Substitutions in a nanobody against Immunity protein 8

Target, Immunity protein 8 from Actinomycetes: MARGTLIAESLEVGTVINDLPLRVHRLERVRPENISPEQTAAGTPAEWTLLFFDVADEDAERLADVLSGSLYSFGWYVDFATADETFVVFARRVFRYPSGDAAGRSEAQAYALSVGVPLSQTDW

Starting nanobody, numbered sequentially along the chain: QLQLVESGGGLVQAGGSLRLSCTASGSTSFSGWFRQGPGKEREFVAVIIVSSGTTYYVDSVKGRFTISRDNAKNTLYLQMNSLKSEDTAVYYCAAISSSDSSKGYWGKGTRVTVSS

Predicted structure:
């Protein structure tokens, strides 16, 4: 099972995710404490809806592709992991690397900076 | 503790060039440049990954700025060409340590002023 957290507000208005057996097992409404001034200026909302989900490992790549087409383009990402691999998904870009691969993580971290993720939020 | 020391800032006329340097006291997994203009938030400029040489730039500097690295000297460079008044800022070096990838480090900054 691939597990992750999706912030509903990260998805563009009009997003529809069909035909994926995505299991949401927990939902939380939060006021995050780490929103950067740059994110606020770009319109990041002050209140988030966290969807904690599972998806079968065989569907992880398809989920990543759907999310990459659905995320807002500045400062948003979704990460999740299968048994063997980590996926980090940005708008129109997917990073996929073996879990624990420092070189792969560095590639995703550097890209995250280029699309508005603050340095302090790349500690994954 | 990783220490980062920037140099190379100064006053330059629009259309001119400057080269910034940043020397690190230890190994980094990636390093990059950020800048803060007057009355603005700090913004990303460029990053280079040590292991792969992969680079990313903010759109406003693409084709004008080049990030590079001398791994033997632990030194990061930013070659800035065709400078515009909008490039006026304090430029900061930033890096993640190879030994503690959870923690980012910042230099004190070097001021670049582009006059028209």

All structures and binding effects described here were computed, not measured.

1. Predicted affinity (p.Ala94Ile): an improvement over the starting design. Binder residue 94 only grazed target Leu119, whether as alanine or isoleucine. Elsewhere, binder Ser101 gained a backbone hydrogen bond to target Gln109, while binder Trp106 lost its packing against Leu119. The larger, branched side chain may have acted indirectly, by shifting the loop that follows it, since its own contacts did not explain the gain. This variant became the working design.

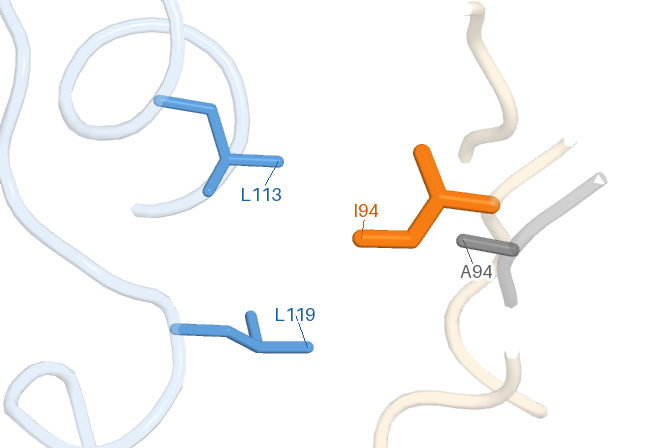
The p.Ala94Ile substitution, with the old side chain in gray, the new one in orange, and target Leu113 and Leu119 in blue. Dashes in these pictures mark polar contacts in a single prediction; the discussion ignores those that don't recur across predictions.

2. With p.Ser29Asp on the binder, computed affinity roughly matched that of the working design. Serine had skimmed target Ser106, and aspartate skimmed both that residue and target Ala102. The added negative charge formed no salt bridge, and the position seemed peripheral. Ser29 was retained.

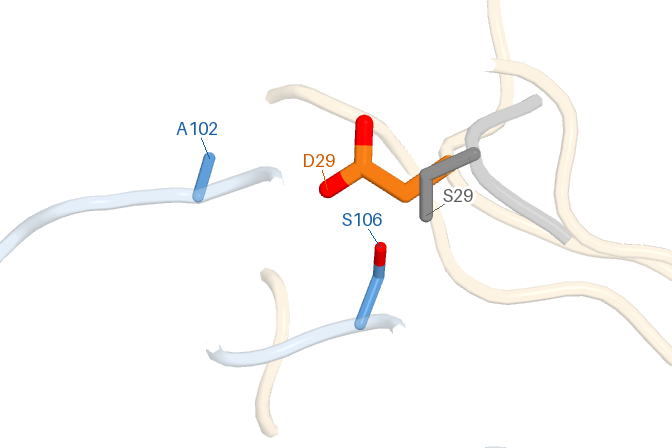
Binder p.Ser29Asp beside target Ala102 and Ser106.

3. Under p.Phe30Val, binding to the target was predicted to be better. Phenylalanine had rested against target Gln109, Leu113 and Leu119, whereas valine settled against target Ser106 and Ala110. Binder Ile96 also gained contact with Gln109, and binder Trp106 returned to Leu119. A compact hydrophobic group probably suited these small helix residues while leaving its neighbours room to pack. The working design now carried p.Phe30Val/p.Ala94Ile.

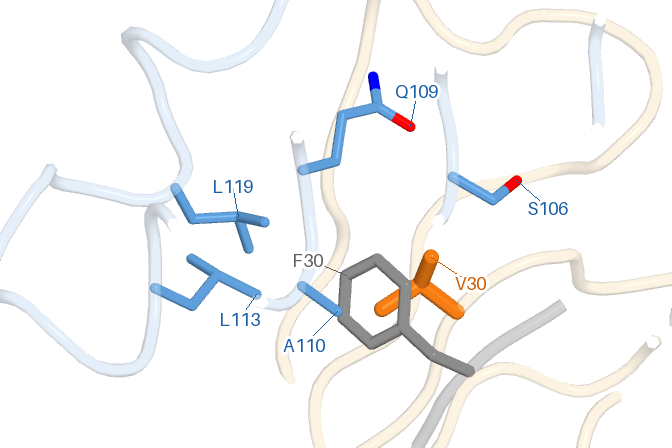
Binder p.Phe30Val with target Ser106, Gln109, Ala110, Leu113 and Leu119.

4. Modelled affinity (p.Ile49Val): a gain over the working design. Valine, one carbon smaller than isoleucine, stayed against target Ser106 and Glu107 but gave up target Ala110. Meanwhile, binder Thr54 formed a hydrogen bond to Glu107. Trimming the side chain may have let this polar pair approach, outweighing the lost packing. The substitution was carried forward, giving p.Phe30Val/p.Ile49Val/p.Ala94Ile.

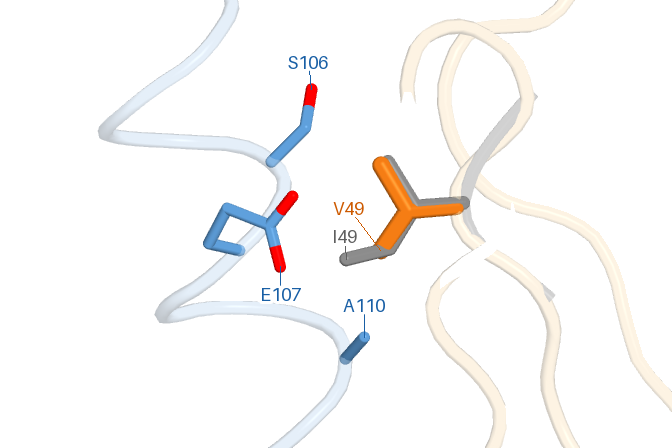
Binder p.Ile49Val near target Ser106, Glu107 and Ala110.

5. The binder variant p.Ser102Lys had about the same predicted affinity as the working design. Both side chains lay against target Asp123. Lysine can pair with a carboxylate, but no salt bridge appeared, so bringing opposite charges near each other was evidently not enough. The binder kept Ser102.

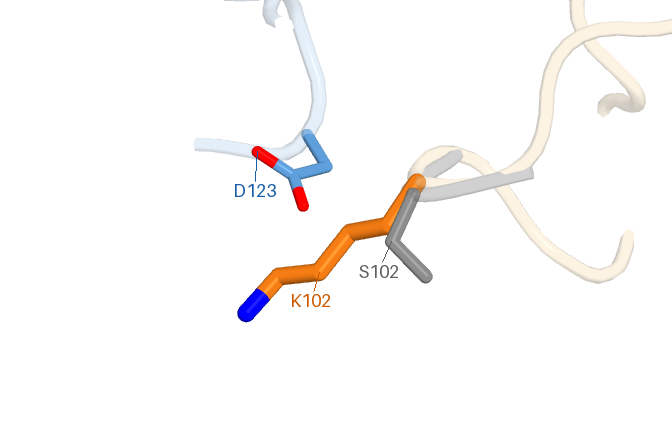
Binder p.Ser102Lys beside target Asp123.

6. Under p.Val49Thr, modelled binding was essentially unaffected. Threonine resembles valine in shape, with a hydroxyl replacing one methyl group. It kept the packing against target Glu107 and added a hydrogen bond to it, but no longer packed against target Ser106. The gain and loss may have cancelled, and Val49 stayed.

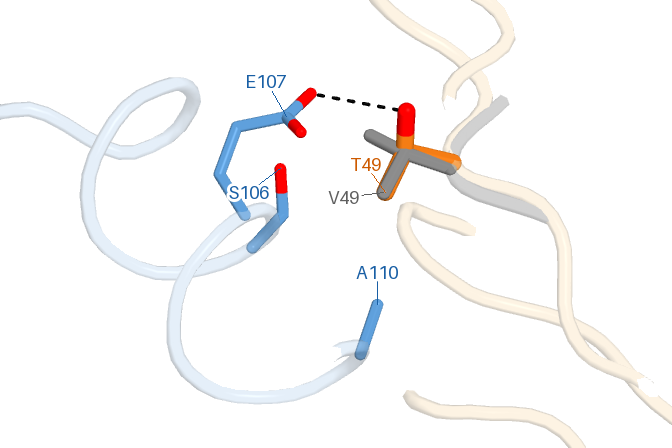
Binder p.Val49Thr with target Ser106, Glu107 and Ala110.

7. Computed affinity (p.Val30Ser): a decline from the working design. Serine scarcely reached target Ser106 and Ala110, where valine had fitted closely, and binder Trp106 lost its hold on target Leu119. Together with round 3, this suggested a preference for a medium-sized nonpolar group, with phenylalanine too bulky and serine too small or too polar. Val30 was kept.

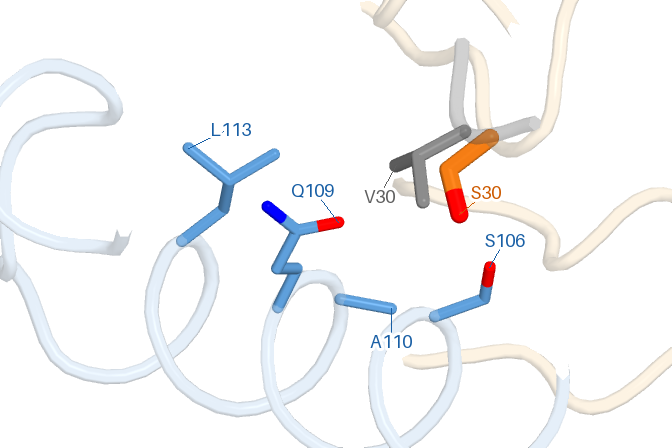
Binder p.Val30Ser near target Ser106, Gln109, Ala110 and Leu113.

8. With p.Ile96Thr on the binder, predicted affinity stayed about level with the working design. Isoleucine had leaned on target Gln109 and Leu119, while the smaller threonine kept only Leu119. Binder Trp106 also lost its packing against that leucine. As in round 1, the tryptophan contact appeared dispensable, so its loss alone was unlikely to explain round 7. Ile96 remained.

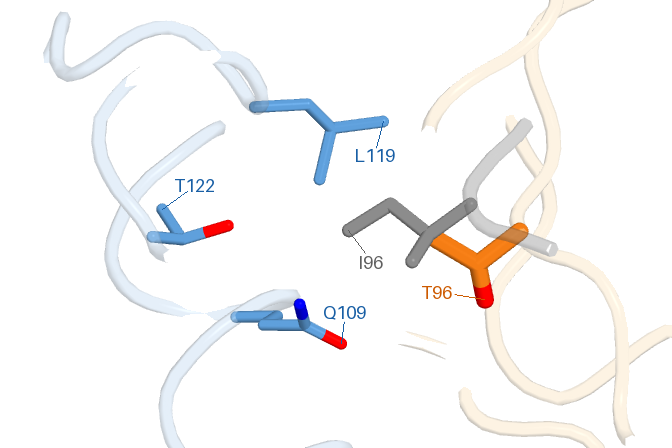
Binder p.Ile96Thr with target Gln109, Leu119 and Thr122.

9. Under p.Ile96Leu, binding was expected to be about the same. Leucine has the size and hydrophobic character of isoleucine but branches farther from the backbone, and it preserved the contacts with target Gln109 and Leu119. The exact shape seemed to matter little here, and the substitution was not adopted.

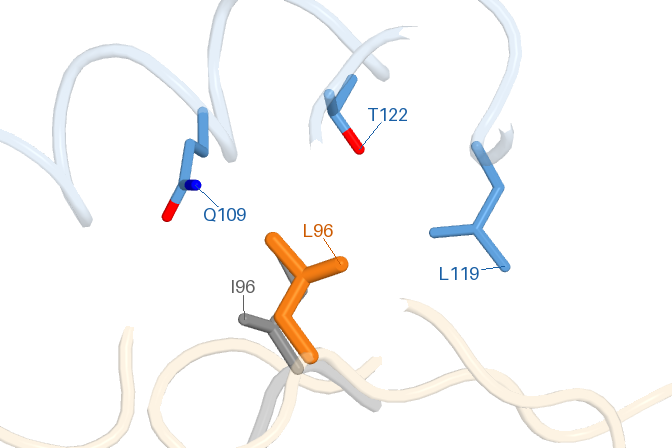
Binder p.Ile96Leu beside target Gln109, Leu119 and Thr122.

10. Predicted affinity (p.Ser101Leu): no real departure from the working design. Serine's hydrogen bond to target Arg105 gave way to packing against target Ala102 and Arg105, which may have compensated for it. The backbone hydrogen bond to target Gln109 survived, as such bonds can when a side chain changes. Ser101 was retained.

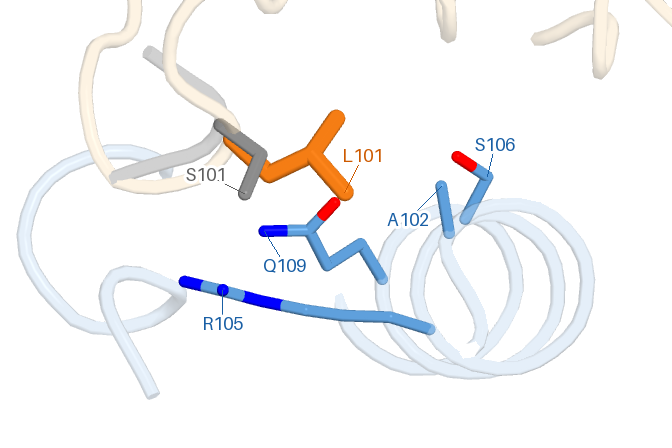
Binder p.Ser101Leu with target Ala102, Arg105, Ser106 and Gln109.

11. The binder variant p.Tyr105Met roughly matched the working design in computed affinity. Neither the aromatic ring nor the flexible methionine chain made more than glancing contact with target Leu119, so there was probably little interaction to lose. The binder kept Tyr105.

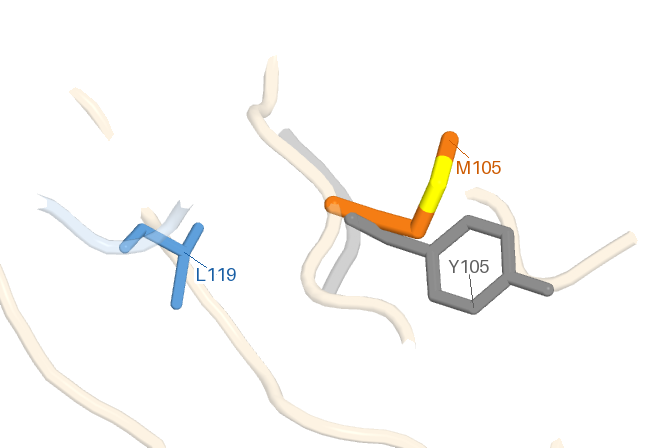
Binder p.Tyr105Met near target Leu119.

12. Under p.Val49Lys, binding to the target was predicted to be far worse. Valine had nestled against target Ser106 and Glu107, but the lysine variant could not be placed reliably on the target, leaving no contacts to interpret. Since valine had outperformed isoleucine and tied with threonine, the site plausibly lacked room for a long, charged chain, despite the nearby glutamate. Val49 stayed.

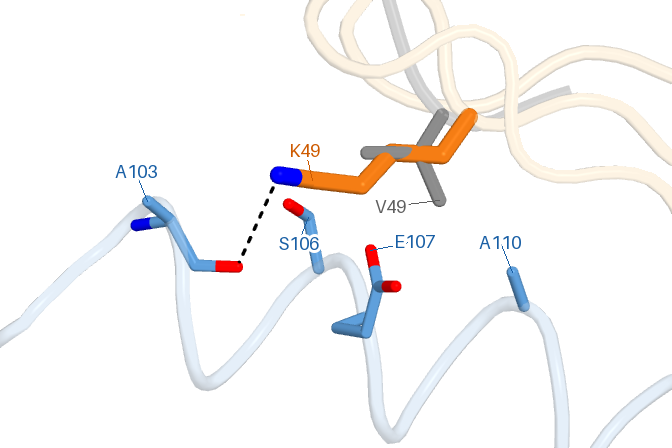
Binder p.Val49Lys with target Ala103, Ser106, Glu107 and Ala110.

13. Modelled affinity (p.Gly104Ser): little change from the working design. Glycine had only brushed target Leu119, and serine made fuller contact with it. A small polar side chain probably offered little benefit against a hydrophobic leucine. Gly104 remained in the binder.

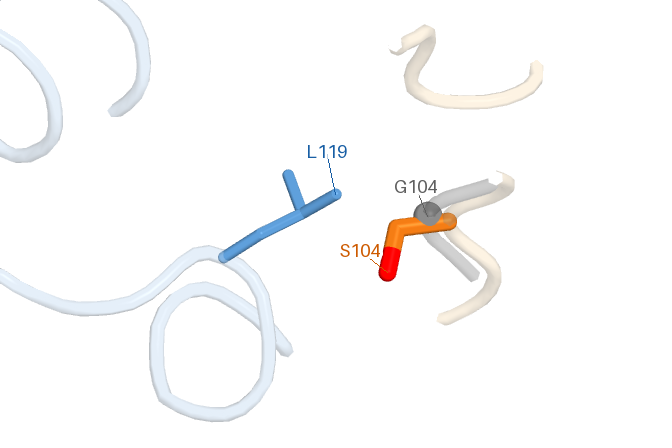
Binder p.Gly104Ser beside target Leu119.

14. With p.Ser102His on the binder, expected affinity was on a par with the working design. Serine's contact with target Asp123 was replaced by packing and a hydrogen bond with target Arg105. Serine, lysine and histidine thus all fared alike, suggesting a permissive loop position. The serine was kept.

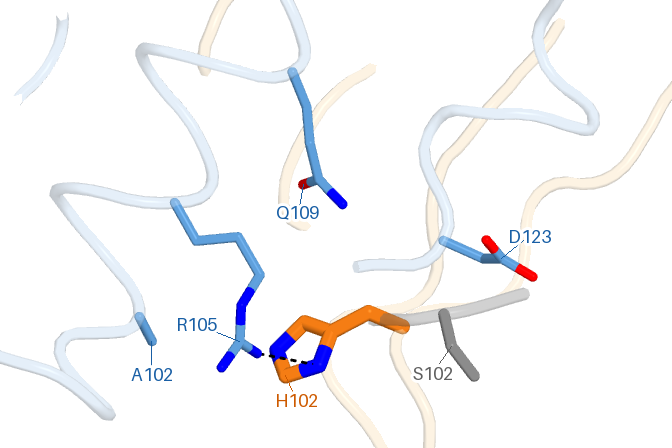
Binder p.Ser102His with target Ala102, Arg105, Gln109 and Asp123.

15. Under p.Tyr56Trp, computed binding was much the same. Tryptophan covered target Ala110, Tyr111 and Ser114, as tyrosine had, and extended to target Phe95. Binder Thr54 also gained packing against target Glu107. The added contacts brought no clear advantage, perhaps because tyrosine already covered the useful surface. Tyr56 was retained.

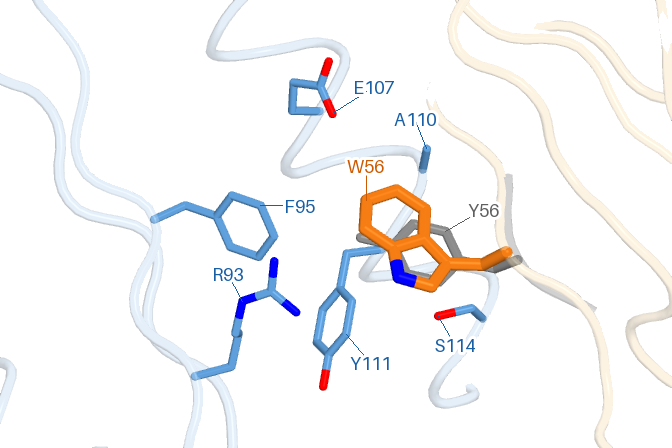
Binder p.Tyr56Trp with target Arg93, Phe95, Glu107, Ala110, Tyr111 and Ser114.

16. Predicted affinity (p.Thr54Arg): no appreciable departure from the working design. Threonine's hydrogen bond to target Glu107 became a salt bridge. The cost of stripping water from the charges and ordering a long side chain may have offset their attraction. Thr54 stayed.

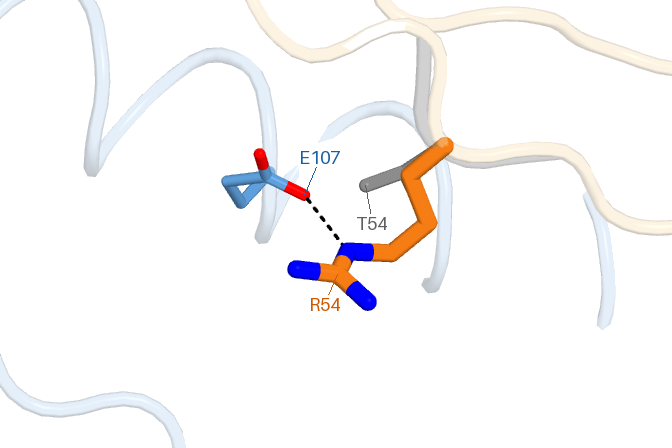
Binder p.Thr54Arg beside target Glu107.

The best design overall was p.Phe30Val/p.Ile49Val/p.Ala94Ile. It was predicted to bind far better than the starting nanobody, and its interface was modelled with confidence.

Final sequence: QLQLVESGGGLVQAGGSLRLSCTASGSTSVSGWFRQGPGKEREFVAVIVVSSGTTYYVDSVKGRFTISRDNAKNTLYLQMNSLKSEDTAVYYCIAISSSDSSKGYWGKGTRVTVSS

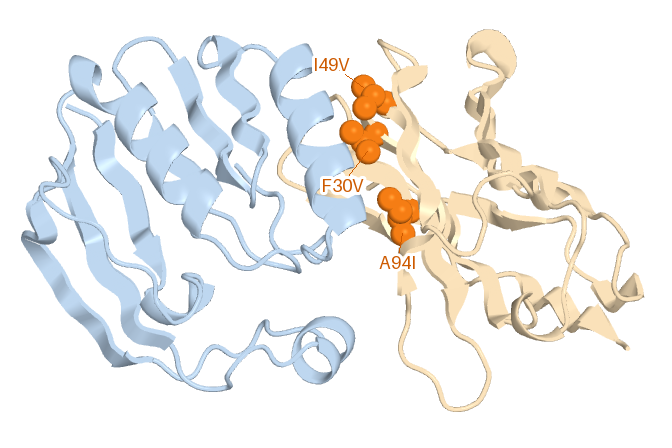
The whole final complex, with the target in pale blue, the binder in pale orange and the side chains of p.Phe30Val/p.Ile49Val/p.Ala94Ile as orange spheres.

The predictions favored a binder that fitted closely along the target helix from Arg105 to Ser114. Compact, branched side chains did best opposite target Ser106, Glu107 and Ala110: valine at binder position 30, and valine or threonine at 49. Either tyrosine or tryptophan served at binder position 56. Hydrogen bonds ran from binder Ser52 and Thr54 to target Glu107, and from binder Ser101 to target Arg105 and Gln109, although positions 54 and 101 tolerated other chemistry.

Beyond the helix, target Leu119 was met by binder Ile94, Ile96 and Trp106. Isoleucine was favored over alanine at 94, while 96 also accepted leucine or threonine. The remaining contacts included binder Phe44 on target Leu113 and Ser114, binder Val47 on target Ala110, and binder Glu41 and Arg42 near target Glu38, though these positions were never varied.

The predictions disfavored both a bulky phenylalanine and a small polar serine at binder position 30, isoleucine at 49 and, above all, lysine at 49. Extra charge or contact at binder positions 29, 54, 56, 102 and 104 made little difference. What they favored most was side chains sized to fit the helix while leaving their neighbours room to reach the target.